# A nanobody against ribosomal protein L6

The surface this nanobody covers combines loops, strands and a little helix, mixing hydrophobic side chains with lysines and arginines. It belongs to 50S ribosomal protein L6 from an unclassified Candidatus Micrarchaeota organism, possibly just one domain of it. All structures and binding outcomes here come from computation, with nothing measured.

The target: MASKIKETVTIQIPQGISASLSGSMVSVSGPKGKASKNLALRGLTIKIEGSTVTLTGPLREVMTANGHIKNMLQGCKDGYSQNMKIIFAHFPMSLEVKGKALTIKNFKGERKPRVANIVGDTKVEIKGQSIVVSGPSKDDVGQTVANMRIATKIVGMDSRIFQDGIYPVKE

The starting nanobody: QVQLVESGGGLVQPGGRLRLSCAASGFTFSEYLMQWYRQSPGTERELVAAISSDGSRTDYGDSVKGRFTISRDNAKTTVYLEMNSLKPEDTATYYCSAIDPKGLYWGRGTQVTVSS

Computed backbone of the complex, before any changes:
């Protein structure tokens, strides 16, 4: 058996993006926002020198960290987004963003508004019946999308029978 | 992969009739609500008709109610739109749509033009 072989992977930090390391906490900042992740993986060494991130350690841990860091760099540079569509037949919904909450009024004619939490640095932009959910964290964008879908879920009925709701547009 | 392929569009005179079809594949068709939408240039897509997964419930946009009929054939995995008494205002690209737990899917569209 070969001695424990350590893999080395390097990642270039894009122009306009800054990254820092505190212990095992990697922090990334860019035009689309900030992200951080604690990458305390067994045998993993992280170095940030100039515009280069160097990962050294066992293959599994290096590739895991490589994926997380690339996602943070991409998210802070270009962002993650999901297009959503407001669907209704007869009760036009009124949507308003206040802080970290999306208020959904007149869903199926209901008097009480429904509320979806906006997670992290995620932004929700409403234009007509279209919504763009975007931010630097893929997970936070995804959770915000899920919260919007849950908020317009009809108790005791489902989308196979009633179409009203807020839906991610699929390709 | 979900695919929705519309057909049956064309040019028709006012007062005319058309029947649109949407062939669906890549999902369990009988478990999904199906819809027709339409879009004219410069506008958002608007709901034309919807039909529940088992066909027991239908819904229509106000401008087409009484003139259009949505139906489905779950054995053929096809949804239909019968369009009667067509008006120039019905001119649009018509899109088939499916809703599932993961989101909203669109077809490619078929053009309907109502002109004398």

Numbering runs sequentially along each chain, without an antibody scheme. Each round mutates the parent, the best design so far, and is compared with it. Mutations are always in the binder.

## CDR3 beside the target's K170

The binder's Y105, in CDR3, rests against the target's K170. Is Y105L harmful or helpful? Very harmful, the prediction suggests. No reliable pose emerges, and the parent stays. An aromatic face may support the long lysine chain better than a branched leucine can.

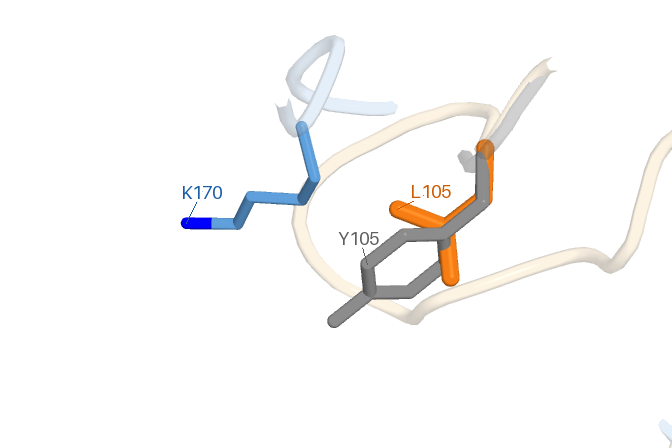
Y105L on the parent's pose near the target's K170, with the old side chain gray, the new one orange and target residues blue. In every panel, a dashed line is a polar contact in that particular model; the discussion ignores those that don't recur across predictions.

Y105D puts an acid in place of the same ring on K170. Would you classify its effect on affinity as enhancing, neutral or detrimental? Detrimental, as predicted here. The complex again cannot be placed with confidence. Aspartate complements lysine's charge, but probably offers too little surface to replace tyrosine.

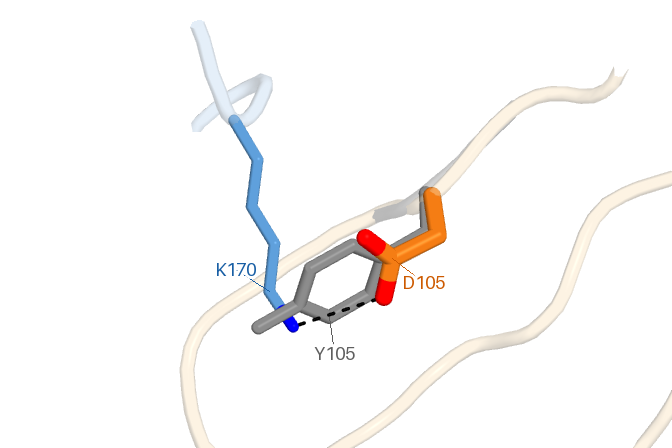
Y105D and the target's K170.

## CDR1 and CDR2 along the target's S159 to Q163

The binder's E31 in CDR1 grazes the target's R160, while S53 in CDR2 forms a backbone hydrogen bond with it. Does E31W with S53D confer improved recognition? No, predicted recognition worsens sharply. Without a dependable pose, neither the bulky tryptophan nor the relocated negative charge can be singled out.

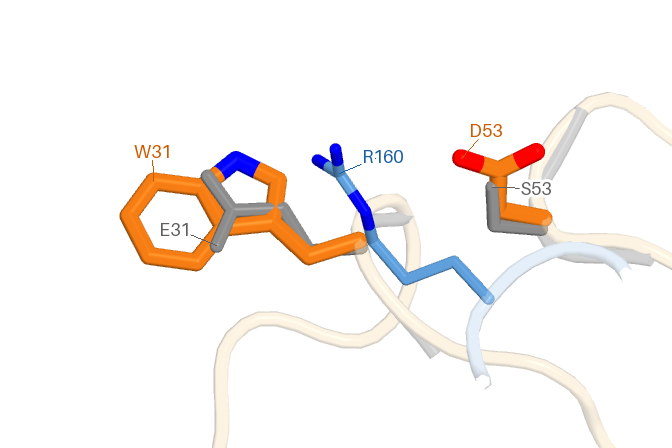
E31W and S53D on the parent's pose, by the target's R160.

L33, in CDR1, lies against the target's R160, I161, F162 and Q163. What is your best estimate: does L33Q strengthen, weaken or preserve binding? It strengthens it, by this estimate, and joins the parent.

Glutamine keeps contact with F162 and Q163 and adds hydrogen bonds involving the backbone at Q163. The binder's S53 switches its backbone bond from R160 to S159, and D54 now meets S159 too. Leucine may have been an awkward fit against this loop and its polar backbone.

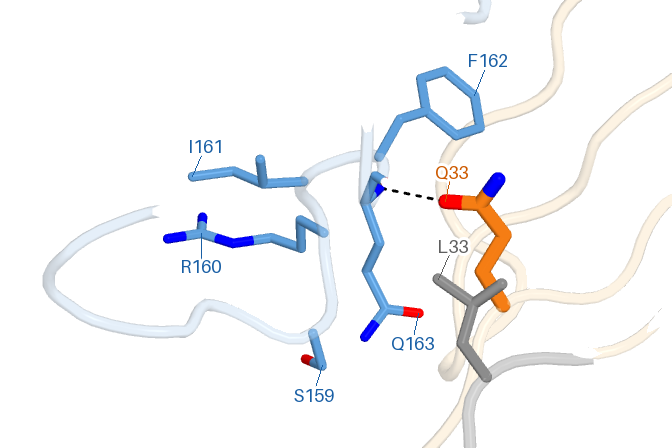
L33Q with the target's S159 through Q163.

The binder's D54 hydrogen-bonds to the target's S159 and touches R160, while G103 in CDR3 skims R149, Y167, P168 and K170. Before D54S with G103S goes on an order sheet, does it hurt binding? Yes, predicted binding suffers. No convincing pose results. Losing an acid beside arginine could matter, as could losing glycine's backbone freedom.

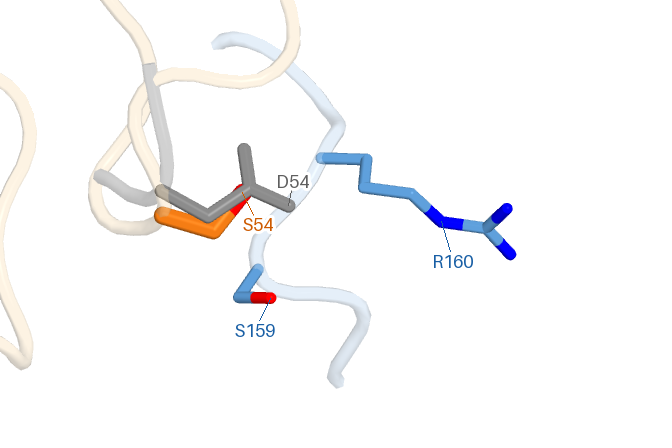
D54S with the target's S159 and R160.

S53 now hydrogen-bonds to the backbone of the target's S159, and K102 in CDR3 only brushes R149, P168 and K170. Is S53A with K102R harmful or helpful? Helpful, according to the model, and both carry forward.

Alanine keeps the backbone-to-backbone bond and nestles against S159, suggesting that the serine hydroxyl is dispensable. Arginine remains as peripheral as lysine was. The contacts do not explain the gain or assign it to either mutation.

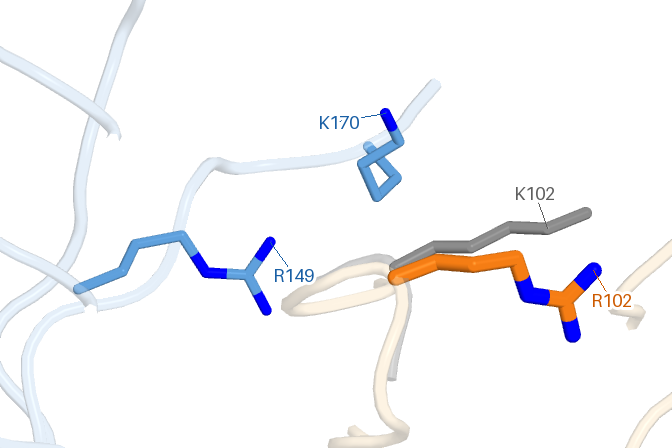
K102R with the target's R149 and K170.

Q33 touches the target's F162 and bonds to Q163, while I99 in CDR3 lies on I87 and Y167. How would you classify Q33F with I99V for affinity? Strongly detrimental, in the prediction.

Phenylalanine still touches F162 and Q163 but makes no hydrogen bonds to them. Valine no longer reaches I87, and the binder's D54 loses its contacts with S159 and R160. The ring may crowd the loop, while the shorter valine may leave hydrophobic surface poorly covered.

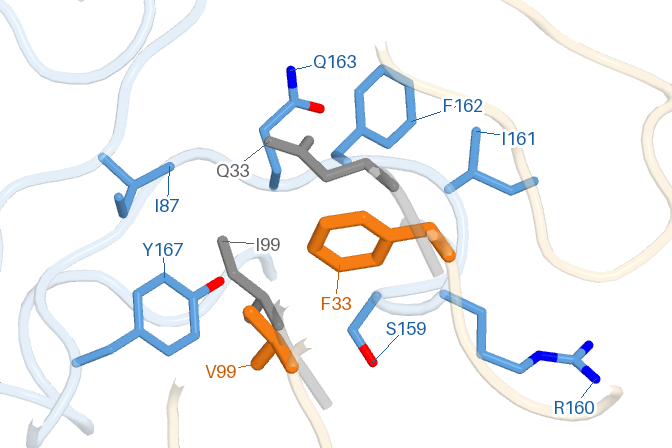
Q33F and I99V with the target's I87, Y167 and S159 through Q163.

## CDR3 and the target's strands, with the flanking loops

S56 in CDR2 hardly reaches the target's R160, while Y105 still lies on K170. Does S56D with Y105R improve recognition? No, modelled recognition is much worse.

Aspartate stays at the margin, and arginine keeps contact with K170. Placing one positive side chain beside another is a plausible cost, and the tyrosine ring is missing again, though the pair prevents firm attribution.

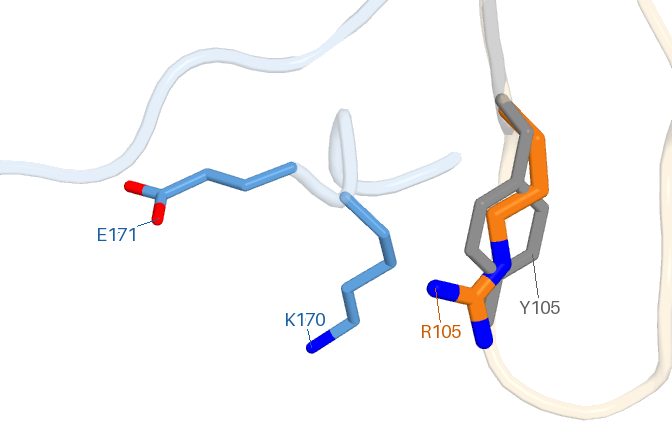
Y105R with the target's K170 and E171.

Next to the lightly engaged G103, the binder's L104 packs against the target's K85, I87 and V169 and makes backbone hydrogen bonds with P168 and K170. Would you estimate that G103L with L104T strengthens, weakens or preserves binding? It weakens it greatly, by this estimate. The pose becomes uncertain. Threonine offers less hydrophobic surface, and leucine may not fit where glycine sits.

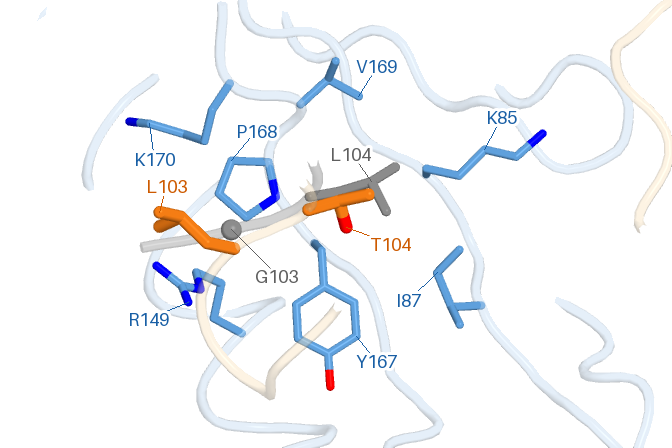
G103L and L104T on the parent's pose, with the target's K85, I87, R149 and Y167 through K170.

S52 in CDR2 sits against the target's R160, and I99 spans I87 and Y167. If you were ordering S52Q with I99L, should you expect it to hurt binding? Yes, predicted binding suffers badly. With no trustworthy pose, the cause stays open: glutamine may need too much room, or leucine's different branching may fit poorly.

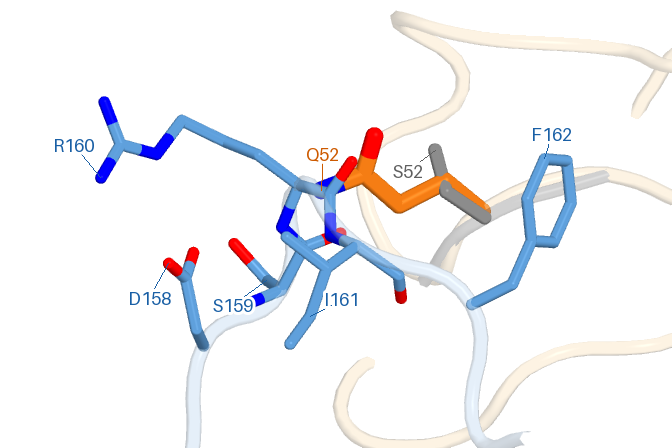
S52Q on the parent's pose, with the target's D158 through F162.

A50 in CDR2 touches the target's F162, and G103 lies just beside R149, Y167, P168 and K170. Is A50T with G103E harmful or helpful? Very harmful, the computation indicates. It finds no secure pose, despite the positive residues available to glutamate. Every replacement of G103 has accompanied a loss, hinting that glycine matters, but none is tested alone.

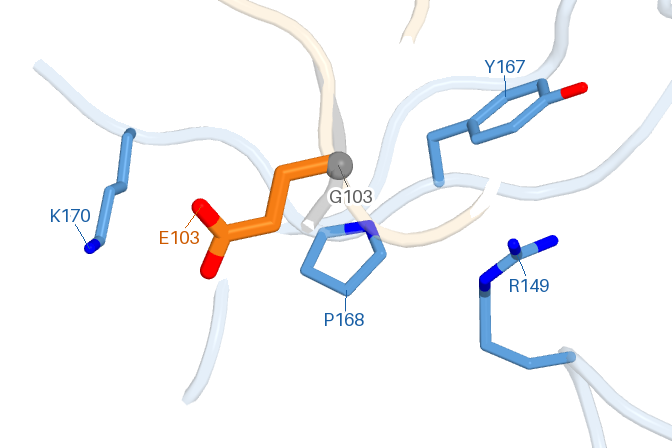
G103E with the target's R149, Y167, P168 and K170.

In this parent E31 rests on the target's M157, while L104 pairs its backbone with P168 and K170. Is E31D with L104P enhancing, neutral or detrimental? Severely detrimental to predicted affinity. No pose is well supported. Proline lacks the backbone NH needed for such pairing, making it the likelier culprit, although the shorter acid may contribute.

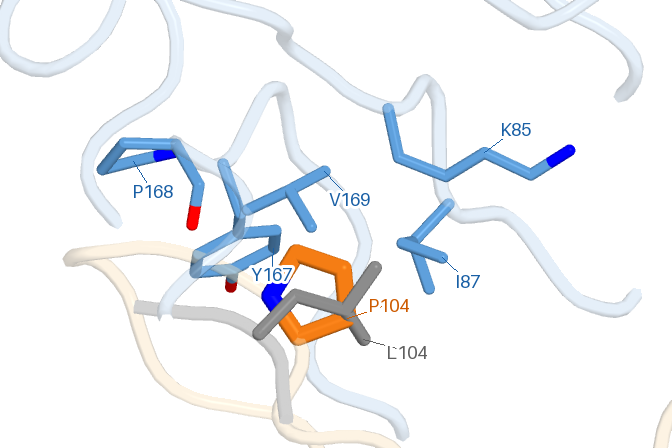
L104P on the parent's pose, with the target's K85, I87, Y167, P168 and V169.

E31L with Y105D changes the residues lying on the target's M157 and K170, respectively. Does it confer improved recognition? No, computed recognition falls steeply.

L31 makes a backbone hydrogen bond to the target's Q163, and D105 forms a salt bridge with K170. However, the binder's R102 now sits near K170, a like charge, and I99 loses I87. Together with Y105D alone, this suggests that charge pairing cannot substitute for the ring.

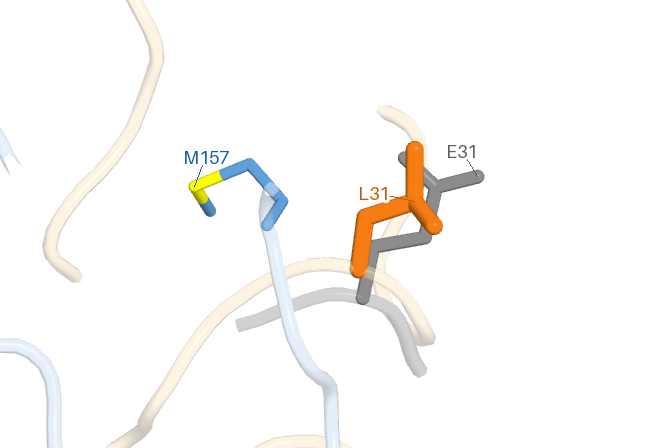
E31L and the target's M157.

## The binder's face over F162

Q33 holds the target's F162 and Q163, and S52 lies against R160. By your best estimate, does Q33I with S52P strengthen, weaken or preserve binding? It weakens it considerably, by this estimate.

Isoleucine touches R160 through Q163, much as the original leucine did, without glutamine's hydrogen bonds. Proline meets I161, the binder's A53 shifts its backbone bond from S159 to R160, and A50 loses F162. Either hydrophobic bulk or a stiffened CDR2 could be responsible.

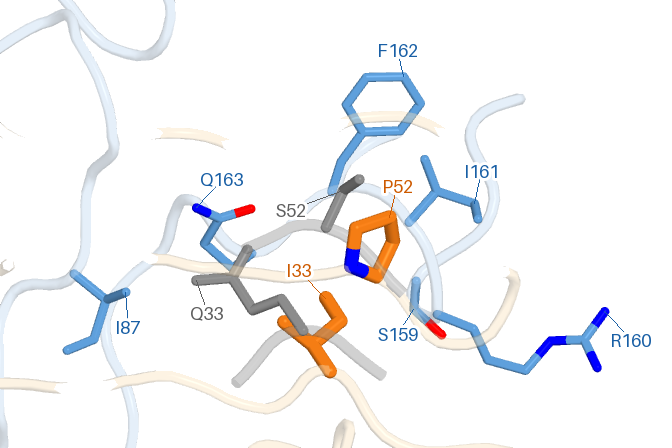
Q33I and S52P with the target's I87 and S159 through Q163.

Both Q33 and A50 touch the target's F162, and Q33 also bonds to Q163. Before Q33A with A50S is ordered, does it hurt binding? No, it is predicted to help, and this becomes the parent.

A33 lies against I161 and F162, and S50 keeps contact with F162. The binder's Q35 and L47 now reach F162 and A89, respectively, and Y32 meets S159, although S52 and A53 give up some contacts. Glutamine's hydrogen bonds are apparently not essential. Alanine may let the loop settle closer, but the credit belongs to the pair.

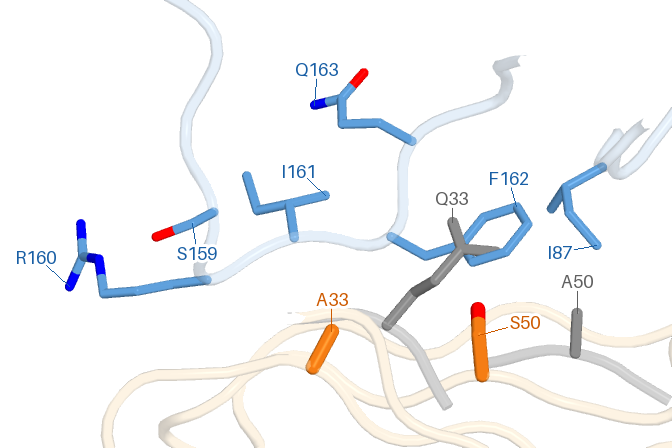
Q33A and A50S with the target's I87 and S159 through Q163.

## CDR3 between the target's I87 and K170

L104 covers the target's K85, I87 and V169, with backbone bonds to P168 and K170. Is L104I harmful or helpful? Neither, as far as the prediction can tell, so leucine stays.

Isoleucine trades K85 for Y167 while retaining I87, V169 and both backbone bonds. The position seems to accept either shape, provided hydrophobic bulk and backbone pairing survive.

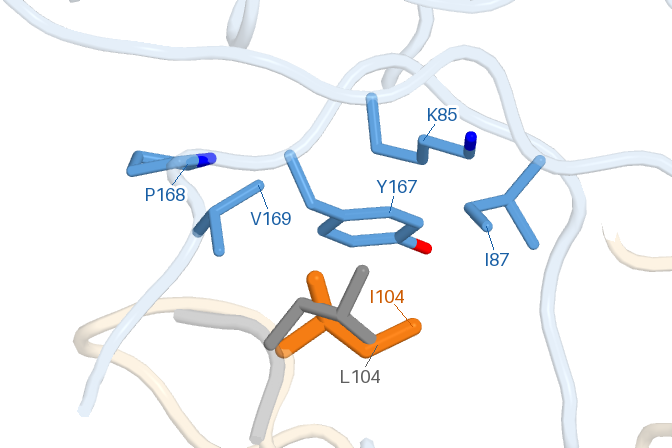
L104I with the target's K85, I87, Y167, P168 and V169.

The binder's R102 now leans on the target's K170. How would you classify R102I for affinity? Detrimental, by prediction, so arginine stays.

Isoleucine keeps the K170 contact and adds a backbone hydrogen bond to R149, so the contacts do not explain the loss. A long, polar side chain may simply suit this edge better.

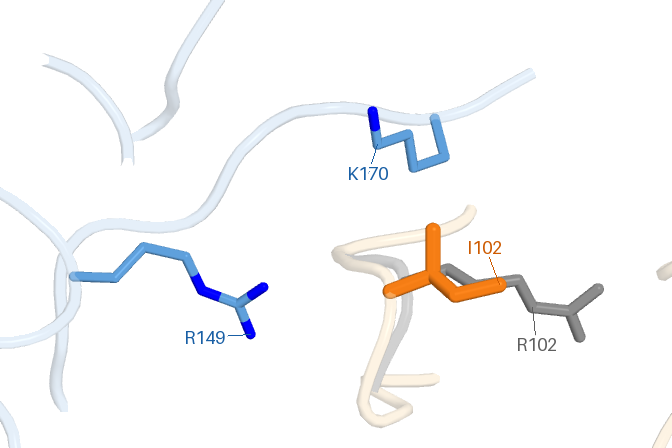
R102I with the target's R149 and K170.

## What this target wants

The best design overall carries L33A, A50S, S53A and K102R. It is predicted to bind far better than the start, with moderate confidence in the modelled interface.

Its sequence: QVQLVESGGGLVQPGGRLRLSCAASGFTFSEYAMQWYRQSPGTERELVASISADGSRTDYGDSVKGRFTISRDNAKTTVYLEMNSLKPEDTATYYCSAIDPRGLYWGRGTQVTVSS

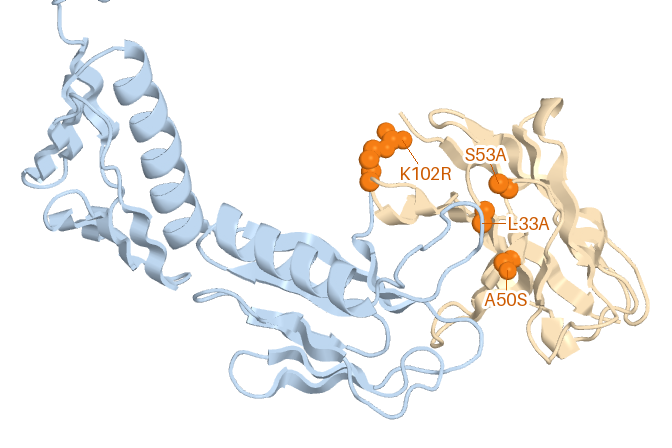
The final complex, with the target pale blue, the binder pale orange and side chains that differ from the start as orange spheres.

In CDR3, the predictions favor leucine or isoleucine at 104, covering the target's I87 and V169 and pairing backbones with P168 and K170. They favor tyrosine at 105 against K170, and arginine over isoleucine at 102. The binder's I99 and G103 are worth keeping, though the evidence comes only from paired mutations.

Along the target's R160 to F162, they favor small binder residues: alanine at 33 together with serine at 50, and alanine at 53, whose backbone bonds to R160. The binder's E44 forms a salt bridge with the target's K85, D59 hydrogen-bonds to H90, and P101 bonds through its backbone to R149, but none of these is tested by mutation.

The predictions argue against trading the ring at 105 for leucine or a charge. Less directly, they discourage large hydrophobic residues at 33, glutamine or proline at 52, and threonine or proline at 104. Although this surface is rich in positive charge, no variant introducing an acid improves predicted binding, so close fit and backbone pairing look like the better guides.